# Designing a minibinder against GvpU

The binder covers a patch of gas vesicle protein GvpU formed by the N-terminal helix, the loop after it and a strand from near the C-terminus. It is a 64-residue miniprotein that reaches this surface with two helices and neighbouring loops. Every structure and binding effect here is a computed prediction, and none was measured.

Target sequence: MDDLLLTFVKAANQHDFSLDITLNVNGALVTGTTVSAKKYLEAISRSLEDGNDVSQSISEKLSKASQSANESSQGEVRFVHLKDAQVYNGDSLPTPSEEKFYWRGKAEEVDGFFLGKIDAKEG

Starting binder: NNVLPGMSEKQLEQFPKILLEEFLKENGIKEPTKEVALQAKKYAKRKFGFSERFYQTFDRLFLN

Computed backbone of the complex, before any changes:
Amino acid sequence: MDDLLLTFVKAANQHDFSLDITLNVNGALVTGTTVSAKKYLEAISRSLEDGNDVSQSISEKLSKASQSANESSQGEVRFVHLKDAQVYNGDSLPTPSEEKFYWRGKAEEVDGFFLGKIDAKEG
Amino acid sequence: NNVLPGMSEKQLEQFPKILLEEFLKENGIKEPTKEVALQAKKYAKRKFGFSERFYQTFDRLFLN
């Protein structure tokens, strides 16, 4: 596991310090902007709050979990959370679409990274 | 001017502070001294290989 990547994960969770980053995960490039675990959970919670009773119940649980998401002990398993994420599978266009989304993945599954986002200028 | 590709000047100003705070947490230190900040800088040099501009920023914030 890369110590610099872990430093960026801690920076997002503890200091709201966001960076544009591109991760290599199992041969795919995942590009986006780092966010805290709290902001990730809040975003997922918000996406569910206008749904049916089950979705609203999940939204409330996620909202409550977000209150301590950045302060939980991270000594065992660490996650990278991204906003505005896109995935590239060996082509110049993102898959499945150019839509951006919130992404979460285990830091230990990242094979490598660079700072910056892939810019799909070919509109 | 960036220490790493993709860091703005504002992020470059913030990141050394964050790195020091995480160093303090990992070592159980509540209050930074110049000696502790110097140890954090030496650790960062060994581990990360940032540009000299990053370390000059660190020095300005914590060691000067």

Each mutant carries several swaps in the binder and is compared with the running best, initially the starting design.

## 1. p.Phe15Trp/p.Phe50Lys

With p.Phe15Trp/p.Phe50Lys, computed binding goes down. Binder Phe15, in helix 1, originally rests against target Thr7, Phe8 and Phe17, while loop residue Phe50 covers target Leu4. The mutant has no reliable placement, so its contacts are unknown. Tryptophan needs more room, and charged lysine is a poor partner for leucine, so either could be responsible.

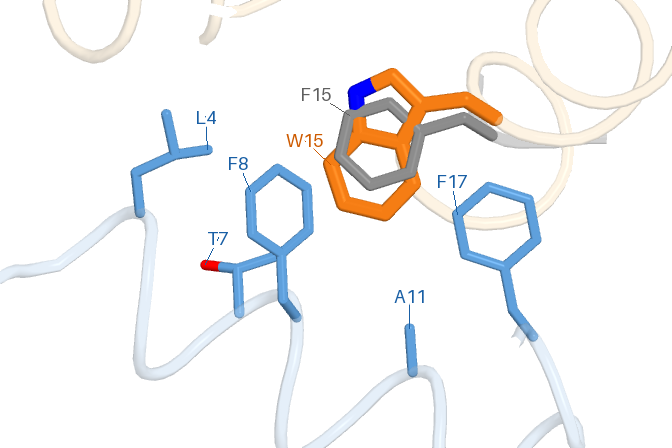
Close-up of p.Phe15Trp near target Leu4, Thr7, Phe8, Ala11 and Phe17, with the old side chain gray, the new one orange and target residues blue. Dashes in these pictures mark polar contacts in a single prediction; the discussion ignores those that don't recur across predictions.

## 2. p.Glu21Lys/p.Glu22Pro/p.Phe48Tyr

Computed binding falls sharply for p.Glu21Lys/p.Glu22Pro/p.Phe48Tyr. Both helix 1 glutamates had hydrogen-bonded to target His15, and Phe48 in helix 2 had lain against target Asp3 and Leu4. No dependable pose emerges. Proline within a helix is a natural suspect, but the charge reversal and added hydroxyl may also contribute.

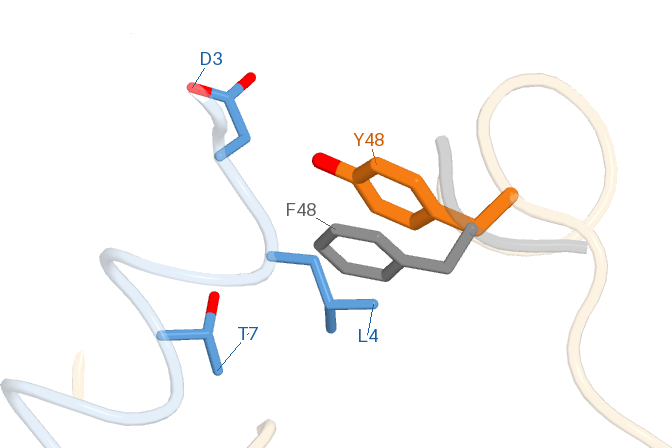
p.Phe48Tyr, overlaid on the earlier pose, near target Asp3, Leu4 and Thr7.

## 3. p.Phe15Trp/p.Phe50Met

The pair p.Phe15Trp/p.Phe50Met leaves computed binding about level, and the running best stands. Binder Trp15 retains target Thr7, Phe8 and Phe17, and Met50 still covers target Leu4. Only position 50 differs from mutant 1, which implicates lysine in that loss and suggests a need for a nonpolar side chain here.

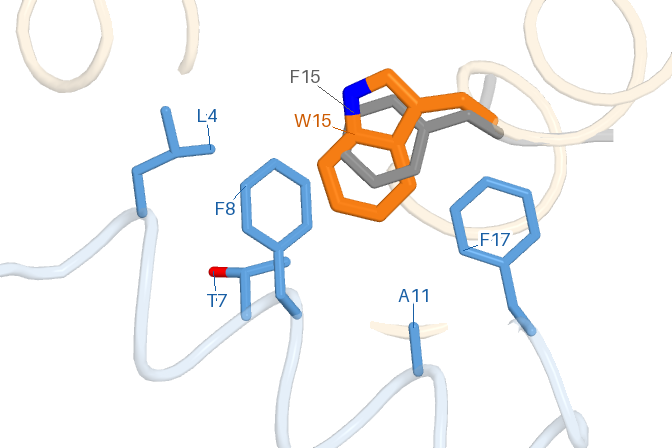
p.Phe15Trp beside target Leu4, Thr7, Phe8, Ala11 and Phe17.

## 4. p.Ile18Phe/p.Glu21Gln

For p.Ile18Phe/p.Glu21Gln, computed binding goes down. Binder Ile18 had nestled among target Ala11, His15 and Phe17, with Glu21 also against that histidine. A phenyl ring may be too bulky for the spot, but the mutant's placement is uncertain and the swaps cannot be separated.

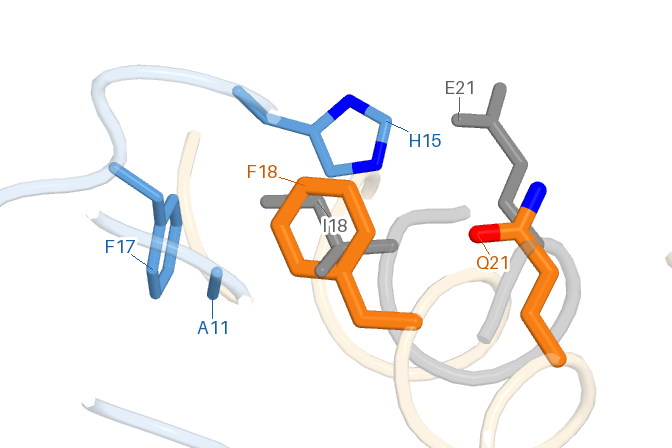
p.Ile18Phe/p.Glu21Gln with target Ala11, His15 and Phe17.

## 5. p.Glu21Ile/p.Ser51Gly

With p.Glu21Ile/p.Ser51Gly, computed binding goes up, and this becomes the running best. Binder position 21 loses its hydrogen bond to target His15 but still leans on that residue, so nonpolar contact appears sufficient. Loop position 51 makes no lasting contact before or after, though it may share the credit.

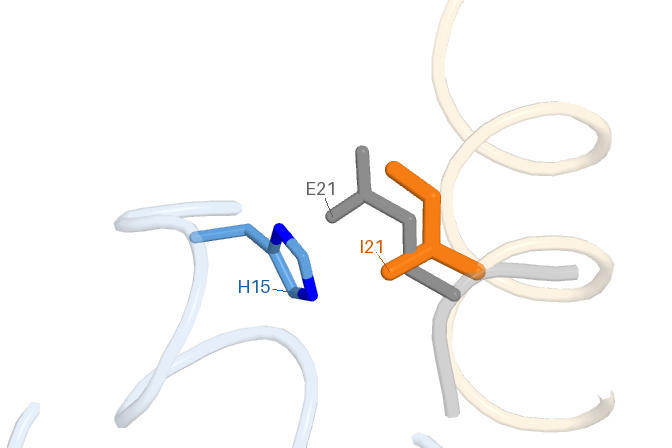
p.Glu21Ile next to target His15.

## 6. p.Lys25Leu/p.Phe48Pro

A steep drop in computed binding follows p.Lys25Leu/p.Phe48Pro. Binder Lys25 had only grazed target Gln14, whereas Phe48 had covered target Asp3 and Leu4. Proline removes that ring and may distort helix 2, a plausible cause that remains unconfirmed without a trustworthy pose.

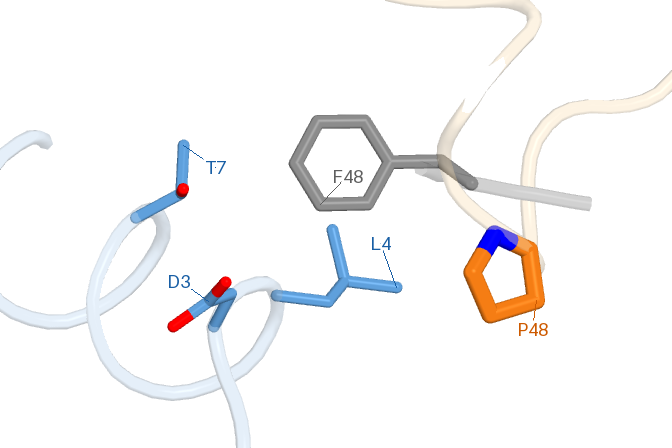
p.Phe48Pro, superimposed on the earlier pose, near target Asp3, Leu4 and Thr7.

## 7. p.Val3Ile/p.Ala44Ile

Computed binding rises with p.Val3Ile/p.Ala44Ile, and both swaps carry forward. Neither binder position, in the N-terminal loop and helix 2 respectively, consistently touches the target before or after. Binder Lys47 even loses its salt bridge to target Asp3. The contacts do not explain the gain.

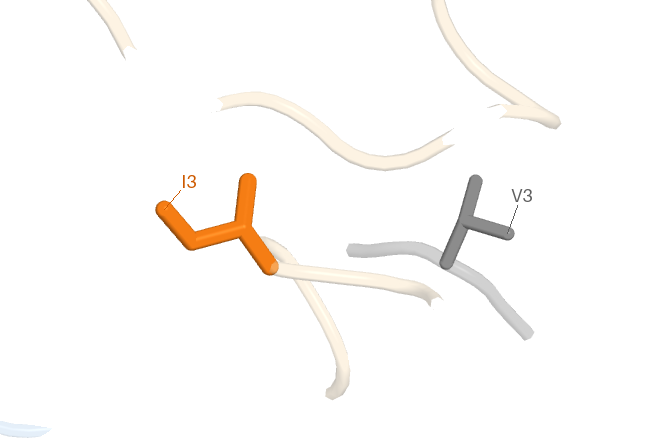
p.Val3Ile, with the old binder laid onto the new pose and no target residue near enough to draw.

## 8. p.Met7Val/p.Glu22Ser/p.Lys25Thr

The mutant p.Met7Val/p.Glu22Ser/p.Lys25Thr sends computed binding far down. Binder loop residue Met7 had reached target Phe8, Phe17, Leu19 and Leu115. Glu22 had touched target Lys10 and hydrogen-bonded to His15, while Lys25 was peripheral. The new pose is unresolved, but shorter side chains would probably struggle to span these gaps.

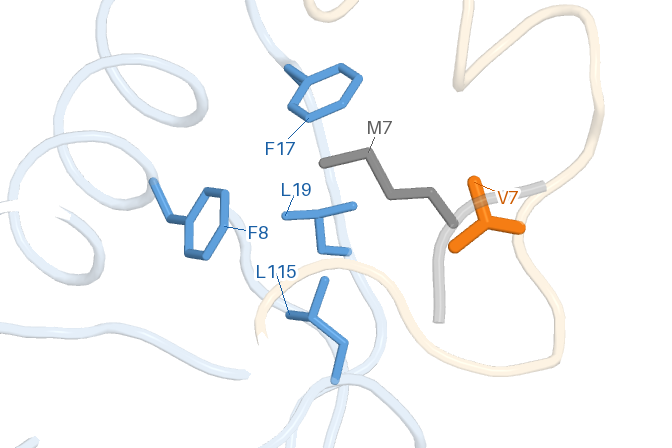
p.Met7Val, overlaid on the earlier pose, among target Phe8, Phe17, Leu19 and Leu115.

## 9. p.Pro16Ser/p.Glu26Asp

After p.Pro16Ser/p.Glu26Asp, computed binding goes up, giving a new running best. The shorter binder Asp26 only brushes target Lys10, where glutamate had formed a salt bridge, and binder Gln11 loses its hydrogen bond to the backbone of target Ser18. These losses cannot readily explain a gain. Position 16 has no regular target partner, but removing its proline may relax helix 1.

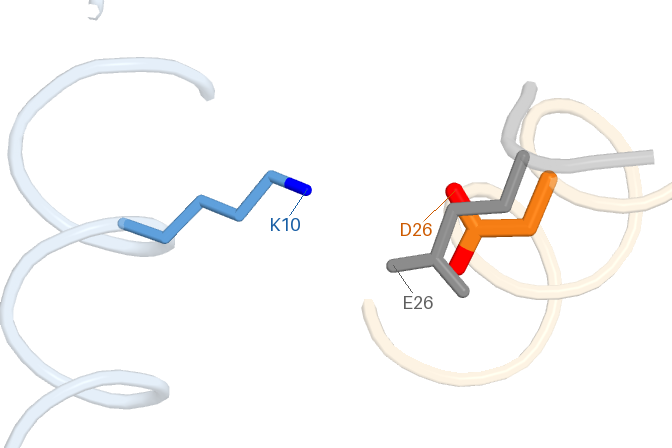
p.Glu26Asp near target Lys10.

## 10. p.Lys25Arg/p.Lys47Leu

Computed binding declines with p.Lys25Arg/p.Lys47Leu. Binder Lys25 had skimmed target His15, and arginine does little more, adding a glancing touch on target Gln14. In helix 2, Leu47 loses lysine's contact with target Asp3. Removing a positive charge beside that acid is the likelier cost.

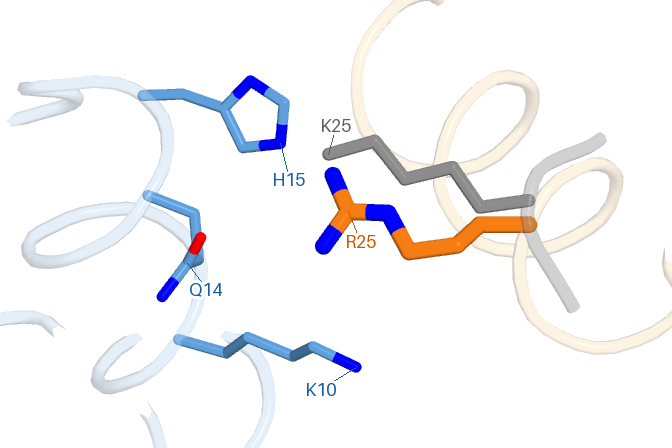
p.Lys25Arg near target Lys10, Gln14 and His15.

## 11. p.Gln11Ile/p.Asp26Glu

With p.Gln11Ile/p.Asp26Glu, computed binding goes down. Binder Ile11 meets target Phe17 as glutamine did, and Glu26 restores the salt bridge to target Lys10. Isoleucine may suit this edge of helix 1 less well, though the contacts do not show why. As in mutant 9, the design with the bridge fares worse, perhaps because exposed ion pairs offer little over contact with water.

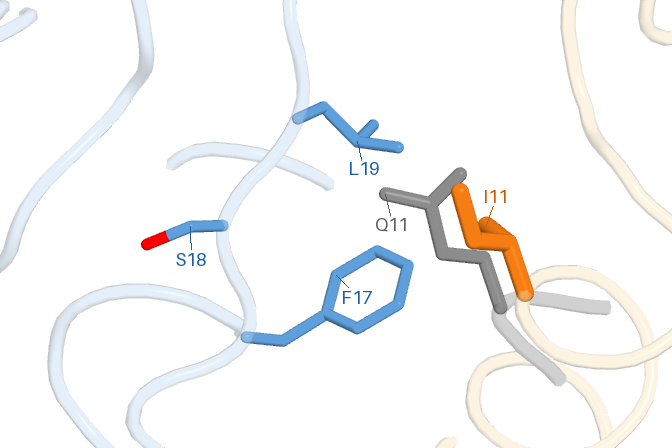
p.Gln11Ile beside target Phe17, Ser18 and Leu19.

## 12. p.Asn1Ser/p.Gly6Pro/p.Lys17Arg

The combination p.Asn1Ser/p.Gly6Pro/p.Lys17Arg lowers computed binding. Binder position 6 just grazes target Leu115 as either glycine or proline, and positions 1 and 17 make no persistent contact. Nothing at the interface accounts for the loss.

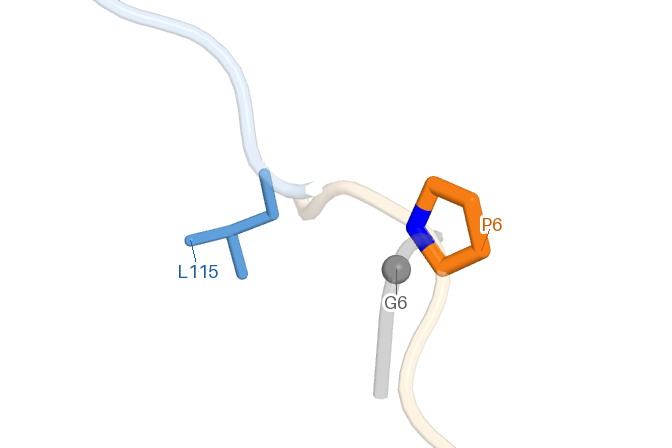
p.Gly6Pro near target Leu115.

## 13. p.Pro5Ala/p.Lys17Arg/p.Leu24Met

Computed binding goes up for p.Pro5Ala/p.Lys17Arg/p.Leu24Met, and all three swaps are kept. Binder position 5 in the loop and positions 17 and 24 in helix 1 remain without steady target partners, so any benefit is presumably indirect. Arg17 has now accompanied both a loss and a gain, leaving its own effect unclear.

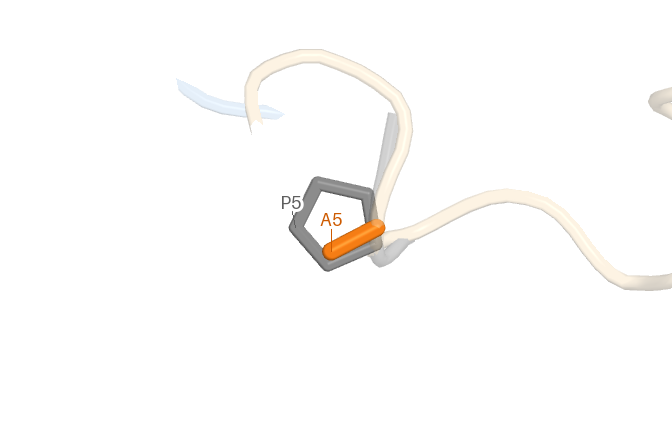
p.Pro5Ala, with no target residue close enough to show.

## 14. p.Ile3Met/p.Phe15Met

With p.Ile3Met/p.Phe15Met, computed binding goes down heavily. In the running best, binder Ile3 now reaches target Leu4 and Phe113, and methionine keeps both. Met15 retains target Phe8 and Phe17 but loses Thr7, while binder Gln11 slips off that same Phe17. A flexible chain probably fills this site less well than a broad ring.

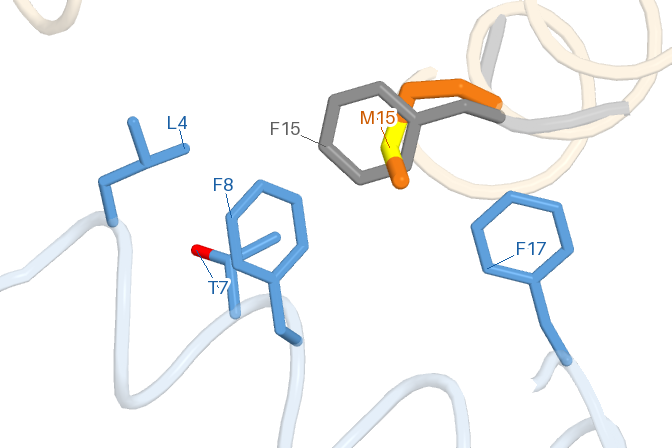
p.Phe15Met among target Leu4, Thr7, Phe8 and Phe17.

## 15. p.Ile3Val/p.Phe15Ile

Computed binding plunges with p.Ile3Val/p.Phe15Ile, and no convincing pose remains. Valine shortens the binder's reach toward target Leu4 and Phe113, while isoleucine removes the ring facing target Thr7, Phe8 and Phe17. Earlier designs docked with Val3, so suspicion falls mainly on position 15.

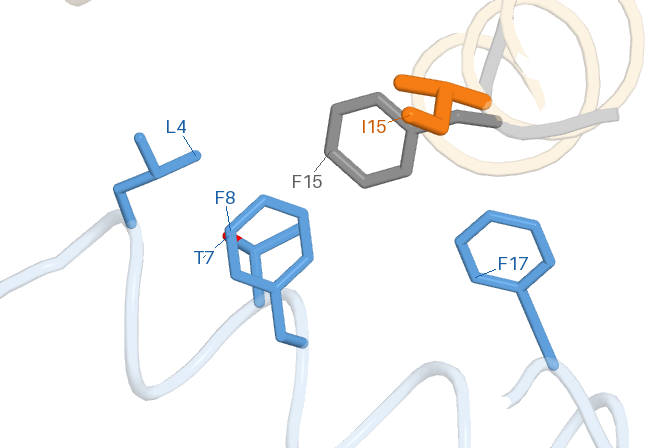
p.Phe15Ile near target Leu4, Thr7, Phe8 and Phe17.

## 16. p.Gly6Pro/p.Ala40Asn

For p.Gly6Pro/p.Ala40Asn, computed binding goes up, and the mutant becomes the running best. Binder Pro6 settles against target Leu115, which glycine only brushed, while position 40 in helix 2 still lacks a stable contact. Proline offers a nonpolar ring and may stiffen the loop. It made no such close contact in mutant 12, so any benefit seems to depend on the surrounding sequence.

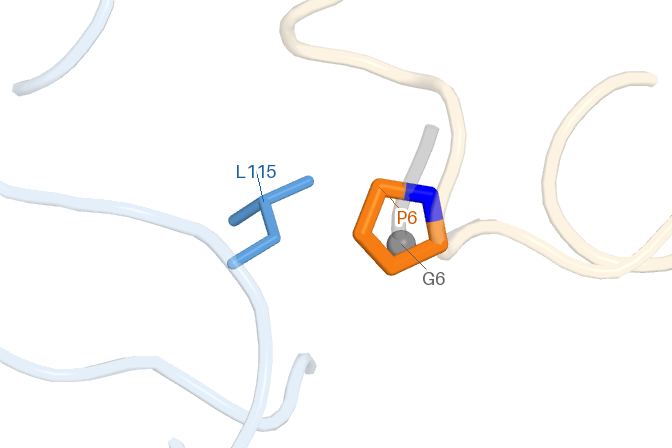
p.Gly6Pro against target Leu115.

## 17. p.Leu4Asn/p.Gln14Arg/p.Ile21Tyr

A large fall in computed binding comes with p.Leu4Asn/p.Gln14Arg/p.Ile21Tyr. Binder Arg14 keeps target Phe17 and gains a hydrogen bond to the backbone of target His15, a residue Tyr21 also touches. However, binder Asn4 gives up leucine's light contact with target Phe8 and Leu115. Binder Ile3, Met7 and Lys47 also lose target Phe113, Phe17 and Asp3, respectively. This wider loosening probably outweighs the new bond.

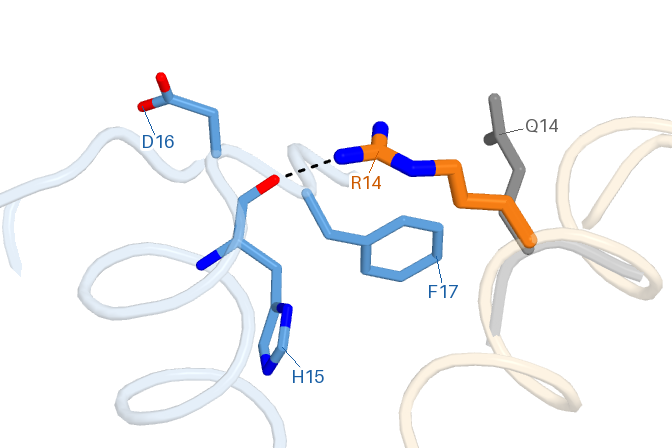
p.Gln14Arg beside target His15, Asp16 and Phe17.

## 18. p.Pro6Arg/p.Ile18Ser

Computed binding goes down with p.Pro6Arg/p.Ile18Ser. Binder Arg6 still lies against target Leu115, but Ser18 keeps only target His15, losing Ala11 and Phe17. Binder Glu22 draws closer to that histidine. Small, polar serine probably leaves the nonpolar site underfilled, although arginine may contribute too.

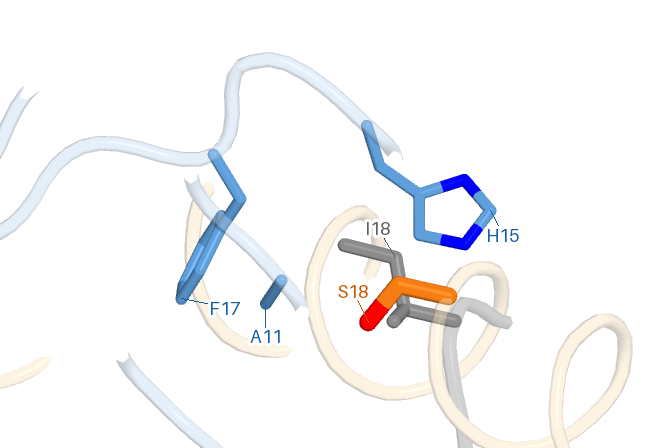
p.Ile18Ser with target Ala11, His15 and Phe17.

## What GvpU wants from a binder

The overall best is mutant 16, which carries the swaps of mutants 5, 7, 9 and 13 as well as its own. Its computed binding is far above the start, and its interface is modelled with confidence.

Final binder: NNILAPMSEKQLEQFSRILLIEFMKDNGIKEPTKEVALQNKKYIKRKFGFGERFYQTFDRLFLN

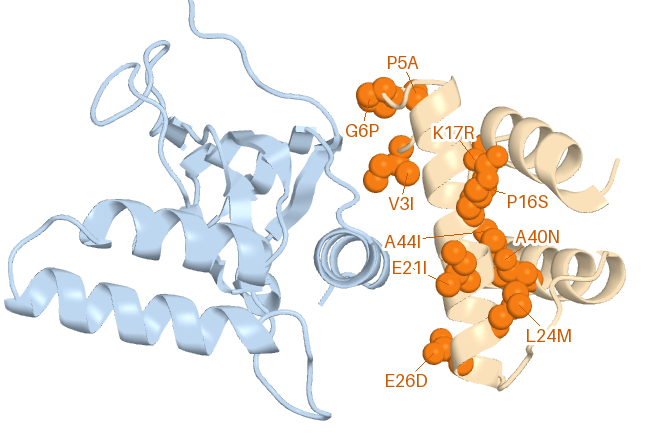
The final complex, with the target pale blue, the binder pale orange and side chains that differ from the start as orange spheres.

Since swaps came in groups, preferences at single positions are mostly inferences. The predictions favor a nonpolar centre around target Phe8 and Phe17: a long methionine at binder position 7, an aromatic ring at 15 and a medium-sized isoleucine at 18, flanked by Gln11 and Gln14. In the binder's N-terminal loop, Ile3 covers target Leu4 and Phe113, while Pro6 covers target Leu115. Binder Phe48 and a nonpolar residue at 50 also shelter target Leu4.

At the rim, the predictions favor binder Ile21 against target His15, Glu22 serving target His15 and Lys10, and Lys47 beside target Asp3. In the final model, both charged residues form salt bridges.

They disfavor shrinking the central side chains, placing lysine at binder position 50, introducing proline into the helices, and gaining a polar bond at the expense of nonpolar packing.